Scientist: The target is the enhancer of rudimentary homolog from flowering plants. Its site mixes greasy and aromatic side chains on β-strands with charged ones close by. How does a helical minibinder cover the first kind while satisfying the second?

The target sequence is: MTRRNPSPPSPSLPHFSSSSLKVSATNDSLSSSLNMANRHTIILMQTSQNRSTRTFMDYDSISQAMDGICGLYERKLKDLNPANQNITYDIADLYNFIDGLADMSALVYEHSIQAYLPYDRQWIKQRTLQHLRRMAH

The starting binder, of 85 residues, is: MDIEEEIYKLIAKLRKPTGDEEFKEIAEELKEILKKFFRKNKRAAIIAKSLLKVFLNSPNPAYLPKFLKTIDTFLWFFEAAKKKR

Folding the sequences together gives this model.
Amino acid sequence: MTRRNPSPPSPSLPHFSSSSLKVSATNDSLSSSLNMANRHTIILMQTSQNRSTRTFMDYDSISQAMDGICGLYERKLKDLNPANQNITYDIADLYNFIDGLADMSALVYEHSIQAYLPYDRQWIKQRTLQHLRRMAH
Amino acid sequence: MDIEEEIYKLIAKLRKPTGDEEFKEIAEELKEILKKFFRKNKRAAIIAKSLLKVFLNSPNPAYLPKFLKTIDTFLWFFEAAKKKR
């Protein structure tokens, strides 16, 4: 297991680790383009076959978005095992969670073309693996 | 008058062989429809304009599959954002 637990009752899963990224962004404060006005990464999910379960979450970075996805899975695990505060899982468990969603996609802002680009579930799975590997490092 | 229906009609026009001029006209019409809808949601309007800017500046039928995927993803975001309101 290489994932830290986000704040337990947090409604905002991109948790305050994104706050440290905002502190890094203070050097971009006045002349920068989108750091404070728009979110860099949007995660789209449909959690069941019912289209009414379509939702989105947005984040300031890909790294924060991957933290958020892992945090959703960790929240599910915590809800299933509320007495267990030390949640562990591997990448296969996370992939099963992601594959269990009826649909999933992402929009990522690319500064060089000033536009959002779409990415699919496979891309998201690869980026969560990369994210977890970096945190284990 | 349904905005989603108008978007789907414009998408259907893009699937037939078109020249740069027709592609630009369809994209401008789509842009105007999105402006009308997203006056209440500045973030959704910014996202939609950014997505259209990429494809409008490269009016090439070879990019159509990527363009259609992008529009489908935007409509998803739009549907989800509408529900969150």

Colleague: It begins with helix 3 lying against target Y116 and its neighbours, and helix 4 running across target L44, R54 and F56. All structures and binding effects here are computed, not measured.

Scientist: Round 1 edits the binder with V54L+A80N. V54 rests on target I113 and A115, and A80 on target T55. What happens?

Colleague: Predicted affinity falls sharply, and no reliable pose emerges. Both side chains grow, so crowding is plausible, but either could be responsible. The starting binder remains the working design.

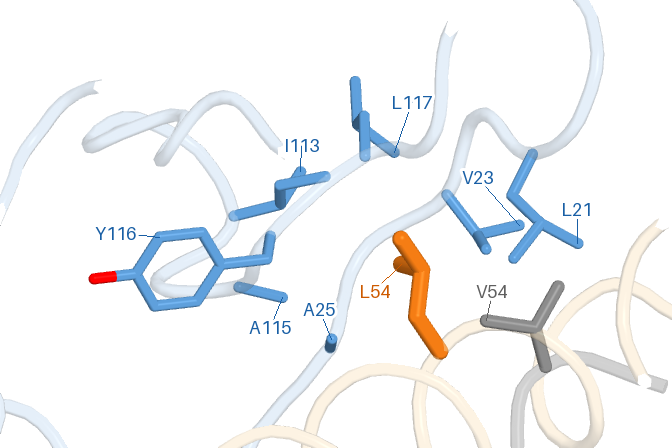
V54L near target I113, A115 and Y116, with the old side chain gray, the new one orange and target residues blue. Here and below, any dashes link polar atoms that lie close in one sampled model; the text follows the consensus of the predictions, so the two can differ.

Scientist: Round 2 is F77I+E79R. F77 contacts target I42, L44 and F56, while E79 forms salt bridges with target R51 and R54.

Colleague: Predicted affinity falls, and the binder's placement becomes uncertain. An arginine facing two arginines probably turns attraction into repulsion, and isoleucine may cover less of the hydrophobic patch. Neither edit is kept.

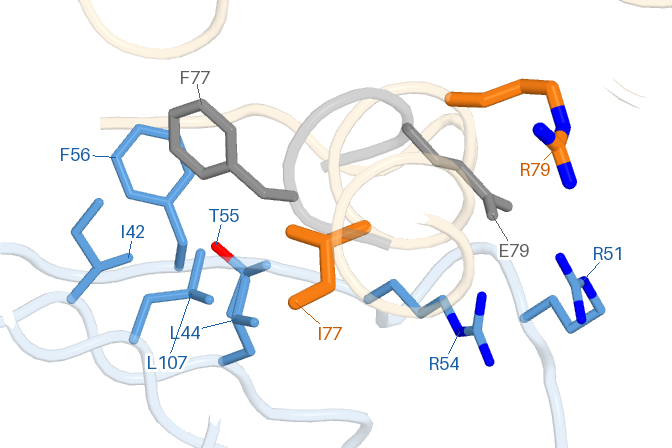
F77I+E79R with target I42, L44, R51, R54 and F56.

Scientist: What about W76H+K84F in round 3? W76 spans target L44, M45, R54 and D103 through S105. K84 lies against target F56 and hydrogen-bonds to its backbone.

Colleague: The pair is dropped after a large fall in predicted affinity. There is no dependable pose to inspect, but histidine is smaller and more polar than tryptophan, and a phenylalanine side chain cannot donate lysine's hydrogen bond.

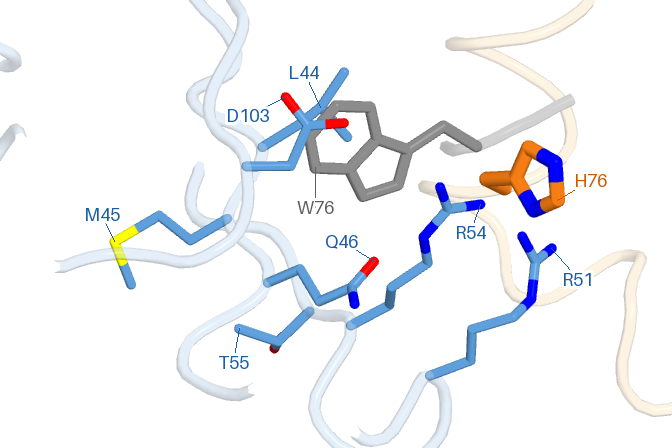
W76H among target L44, M45, R54 and D103.

Scientist: Round 4 tries R43H+A81R. R43 pairs with target D58 but sits near the like charge of target R39. A81 just grazes target F56.

Colleague: Predicted affinity holds about level, so the working design stays. H43 only brushes target L34, R81 leans on target F56, and a few contacts elsewhere vanish. Either the salt bridge matters little or gains and losses cancel.

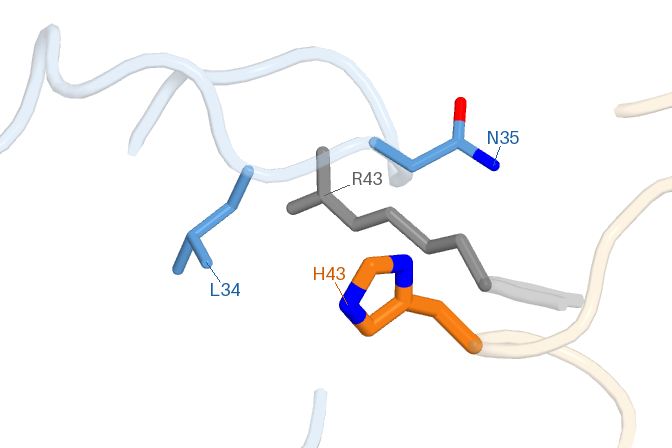
R43H beside target L34 and N35.

Scientist: Round 5 brings L75E+W76F. L75 has no lasting contact with the target, and W76 covers that broad patch around target L44.

Colleague: Predicted affinity rises, and this becomes the working design. In a shifted pose, F76 lies on target L44, M45, Q46, R54 and D103, while E75 just reaches target R54. The smaller ring may seat better, or the added acid may suit the nearby arginines; the two effects are not separated.

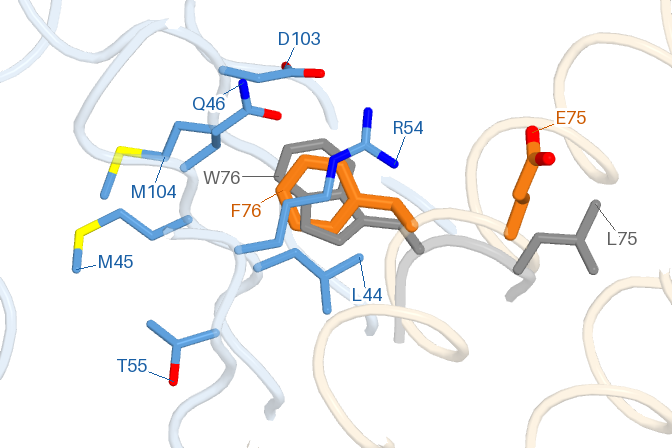
L75E+W76F with target L44, M45, Q46, R54 and D103.

Scientist: In round 6 it is F76Y+A81L. F76 holds the patch you just described, and A81 now rests on target F56.

Colleague: Down goes predicted affinity, a long way, with no trustworthy pose, so both edits are discarded. Tyrosine's hydroxyl may lack room or a partner. Position 81 accepted arginine earlier, which points tentatively at the ring, though leucine could crowd differently.

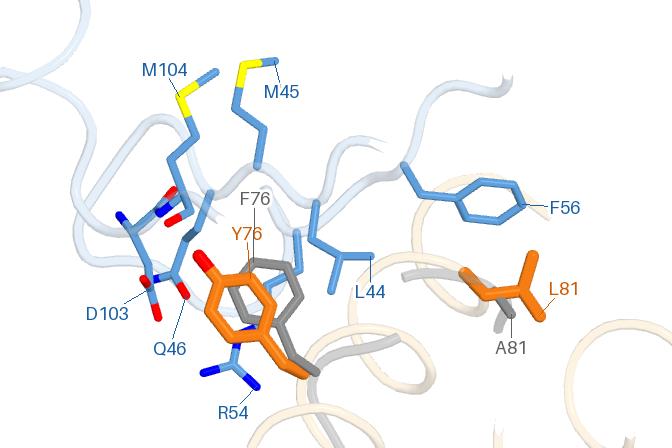
F76Y+A81L with target L44, Q46, R54 and F56.

Scientist: Round 7 is R43A+A80P. R43 now hydrogen-bonds to target H40 as well as pairing with target D58. A80 nestles against target R54, T55 and F56.

Colleague: Predicted affinity falls steeply and the pose is unresolved, so we keep neither. I suspect proline, which lacks the backbone NH a helix needs and could distort helix 4 right where it meets the target.

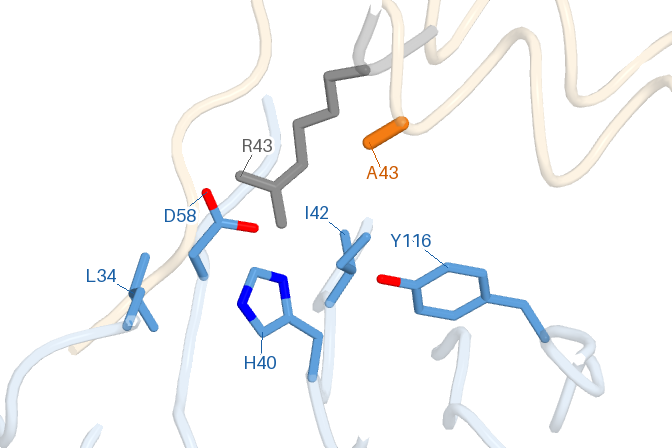
R43A near target H40, I42 and D58.

Scientist: Then R43G+E79D for round 8? R43 has those same partners, and E79 bridges target R51 and R54 while lying against the latter.

Colleague: This gives a large rise in predicted affinity and a new working design. G43 makes no steady contact, D79 keeps both salt bridges, and as the pose shifts, binder L51 regains a contact with target Y116. A shorter acid or the removal of a bulky cation may let the helices settle better. Evidently R43 is dispensable here, which adds to my suspicion of the proline.

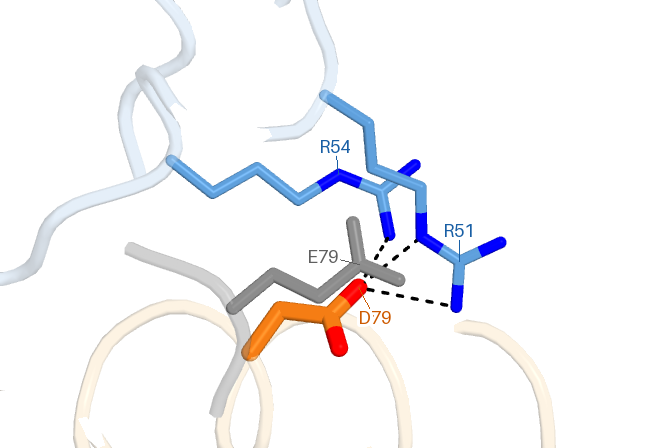
E79D facing target R51 and R54.

Scientist: Round 9 combines Y8R+F76I. Y8, in helix 1, skims target R51. F76 still contacts target L44, M45, Q46, R54 and D103.

Colleague: Predicted affinity falls heavily, and the edits are set aside. I76 reaches only target L44 and R54, suggesting that a branched chain cannot replace the flat ring. R8 also puts positive charge near target R51, which may add repulsion.

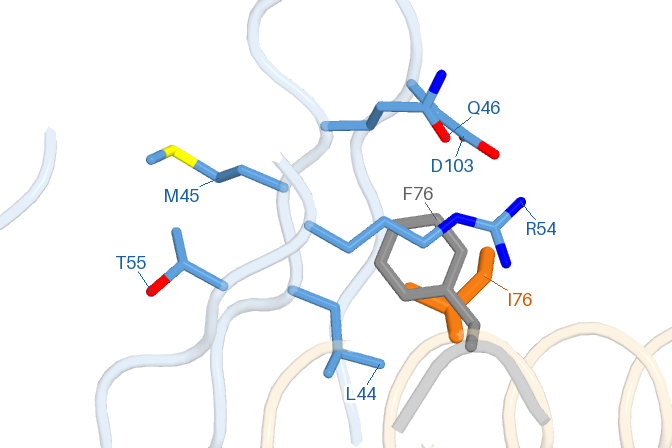
F76I with target L44, M45, Q46, R54 and D103.

Scientist: Round 10 is L51I+F77L. Binder L51 touches target L107 and Y116, and F77 touches target L44 and F56.

Colleague: The fall in predicted affinity is large, so the working design stands. The pose moves, yet both new residues keep the same partners, so the contacts don't explain it. Side-chain shape may matter beyond simply being hydrophobic.

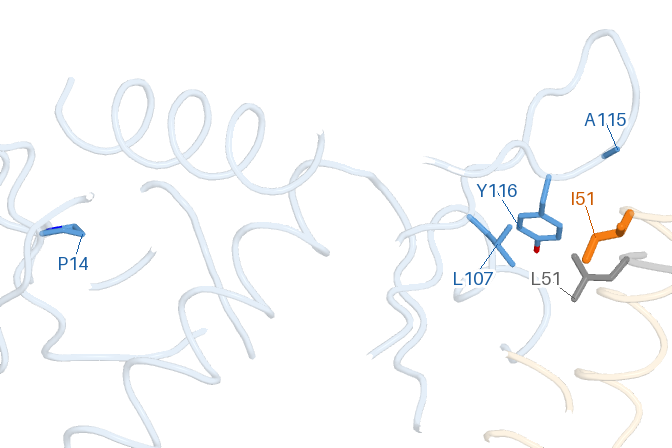
L51I near target L107, A115 and Y116.

Scientist: And round 11, I46F+L51A? Binder I46 has only glancing contact with target M36 and N38, while binder L51 sits on target L107 and Y116.

Colleague: Predicted affinity rises, and both edits join the working design. F46 lies against target M36, Y109 and Y116, whereas A51 hardly reaches that last tyrosine. Binder S50 gains a backbone-to-backbone hydrogen bond with target Y116. Perhaps the ring supplies aromatic packing while alanine lets helix 3 approach more closely.

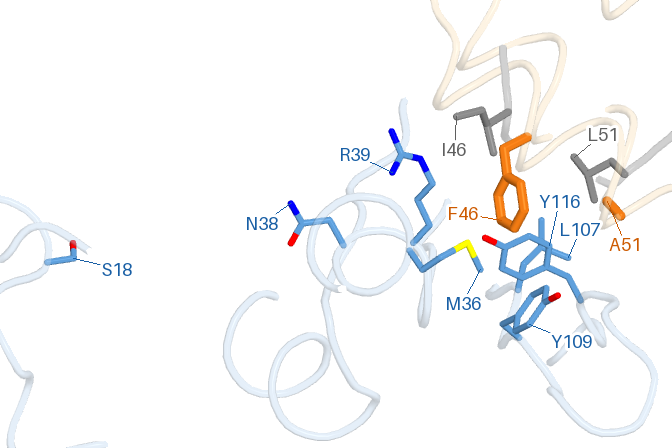
I46F+L51A with target M36, L107, Y109 and Y116.

Scientist: Round 12 makes K42P+T73R. Binder K42 has no stable partner on the target, and T73 sits against target L107 and P118.

Colleague: Predicted affinity falls a great deal, and neither is retained. R73 finds target L44, a salt bridge to D103 and a hydrogen bond to S105, but the pose shifts and binder S50 loses its hold on target Y116. The long arginine may displace the binder, or proline may disturb helix 3.

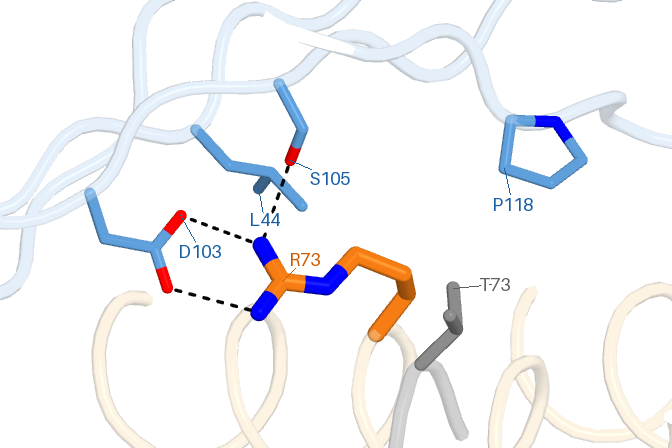
T73R with target L44, D103, S105 and P118.

Scientist: Round 13 is K69F+T73R. K69 currently makes no consistent target contact, and T73 is again on target L107 and P118.

Colleague: Another large fall in predicted affinity leaves the working design unchanged. F69 meets target P118, Y119 and D120, and R73 repeats its polar bonds. But with the pose altered, binder F46 loses target Y109, and binder I47 loses target R39 and I42. New contacts on helix 4 seem to come at helix 3's expense.

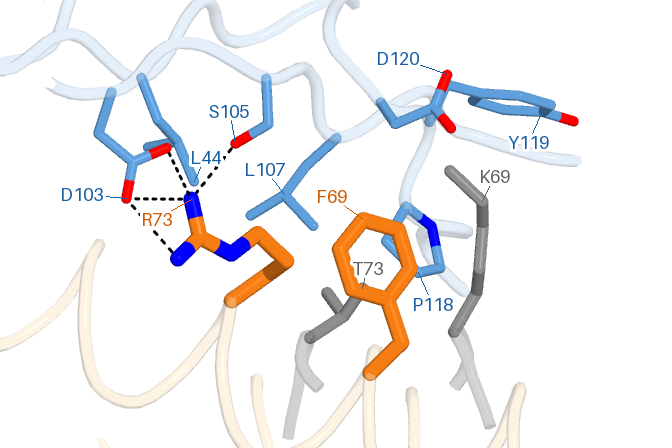
K69F+T73R with target D103, S105, P118, Y119 and D120.

Scientist: What does I47T+K69F do in round 14? I47 contacts target R39, I42 and Y116, while K69 has no regular partner.

Colleague: Predicted affinity falls markedly, so these go too. F69 finds the same patch as before, but T47 keeps only target Y116. The binder moves, F46 leaves both target tyrosines, and the S50 backbone bond disappears. Threonine may be too small and polar here, though F69 could also drive the shift.

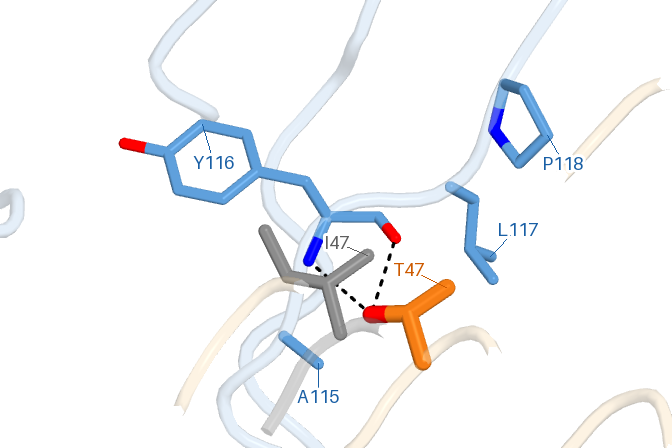
I47T near target A115, Y116, L117 and P118.

Scientist: Round 15 pairs I47T+K83N. I47 has those same contacts, and K83 hydrogen-bonds to the backbone of target S52 and R54.

Colleague: Predicted affinity ends up far lower, and the pair is rejected. N83 keeps those bonds and adds the backbone of target R51, while T47 moves onto target F56. Binder F46 again loses both tyrosines and S50 its backbone bond, which probably outweighs the gain.

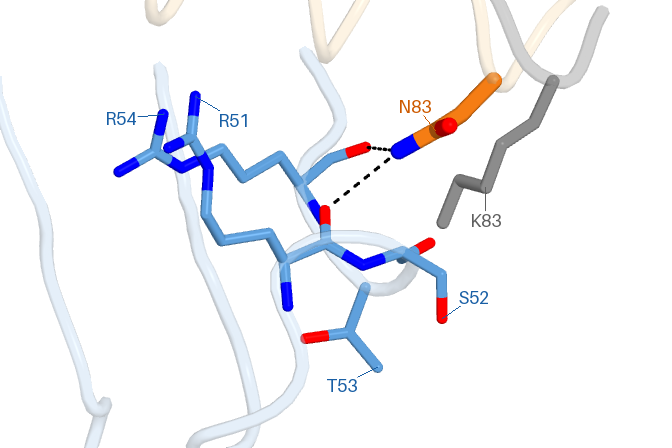
K83N beside target R51, S52, T53 and R54.

Scientist: For round 16, A51L+K83N. Binder A51 makes only faint contact with target Y116, and K83 holds the backbone of target S52 and R54.

Colleague: Predicted affinity falls, so we stay with the working design. Binder L51 recovers target L107 and Y116, and N83 makes its extra bond, yet the F46 tyrosine contacts and S50 backbone bond go. Leucine may compete with F46 for room around the tyrosines, but those losses also appear in round 15 without it.

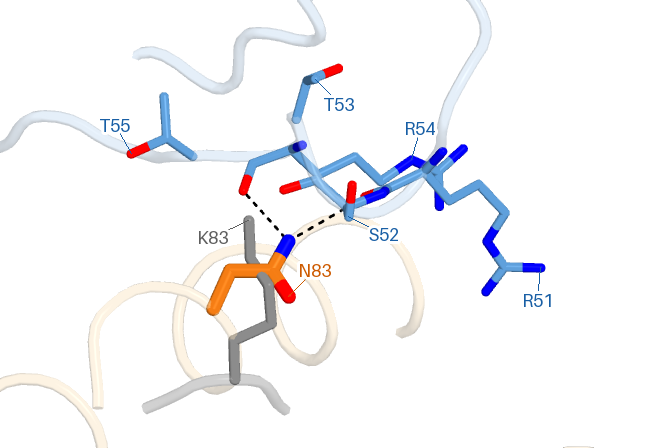
K83N with target R51, S52, R54 and T55.

Scientist: Round 17 is Y8R+K83N. Y8 now has no persistent target contact, and K83 has its usual backbone partners.

Colleague: Predicted affinity falls substantially, and the edits are not kept. R8 finds no steady partner, and N83 bonds as before. In the shifted pose, binder F46 loses target Y116, and I47 loses target R39 and I42. Every K83N variant loosens helix 3's contacts, hinting that the shorter side chain repositions the binder, though it never appears alone.

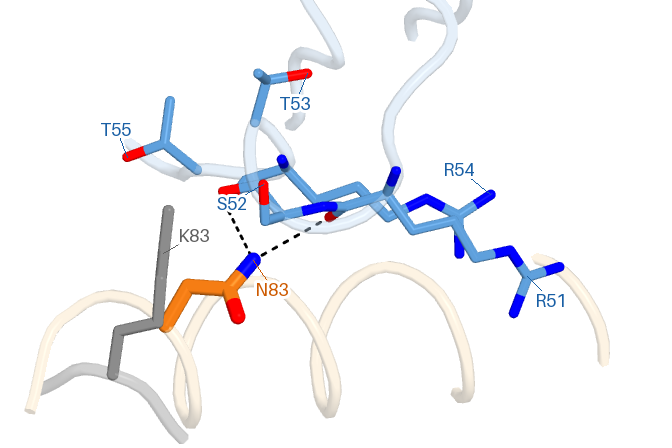
K83N against target R51 through T55.

Scientist: Which design comes out best overall?

Colleague: The one from round 11, carrying R43G+I46F+L51A+L75E+W76F+E79D. Its predicted affinity is far above the start's, and its interface is confidently modelled.

Its sequence is: MDIEEEIYKLIAKLRKPTGDEEFKEIAEELKEILKKFFRKNKGAAFIAKSALKVFLNSPNPAYLPKFLKTIDTFEFFFDAAKKKR

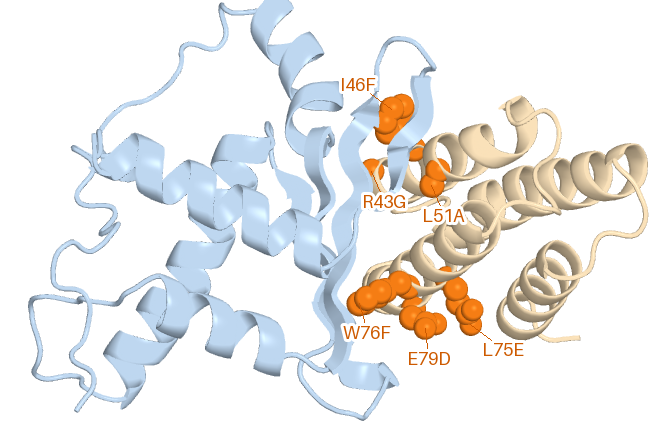
The whole final complex, with the target pale blue, the binder pale orange and side chains that differ from the start as orange spheres.

Scientist: So what does this target want from a binder?

Colleague: The predictions favor two helices seated together, though paired edits leave individual credit uncertain. On binder helix 3, they favor aromatic F46 against target M36, Y109 and Y116, hydrophobic I47 by target I42, and a small residue at 51, with S50 bonded to the backbone of target Y116.

On binder helix 4, they favor phenylalanines at 76 and 77 over the patch around target L44, and acids at 75 and 79 facing target R51 and R54. Compact T73 and A80 fit against the surface, while lysines at 83 and 84 reach the target's backbone.

They disfavor positive charge facing those arginines, proline in the contacting helices, polar or aliphatic replacements for the helix 4 rings, and extra contacts that come at the cost of helix 3's grip around target Y116.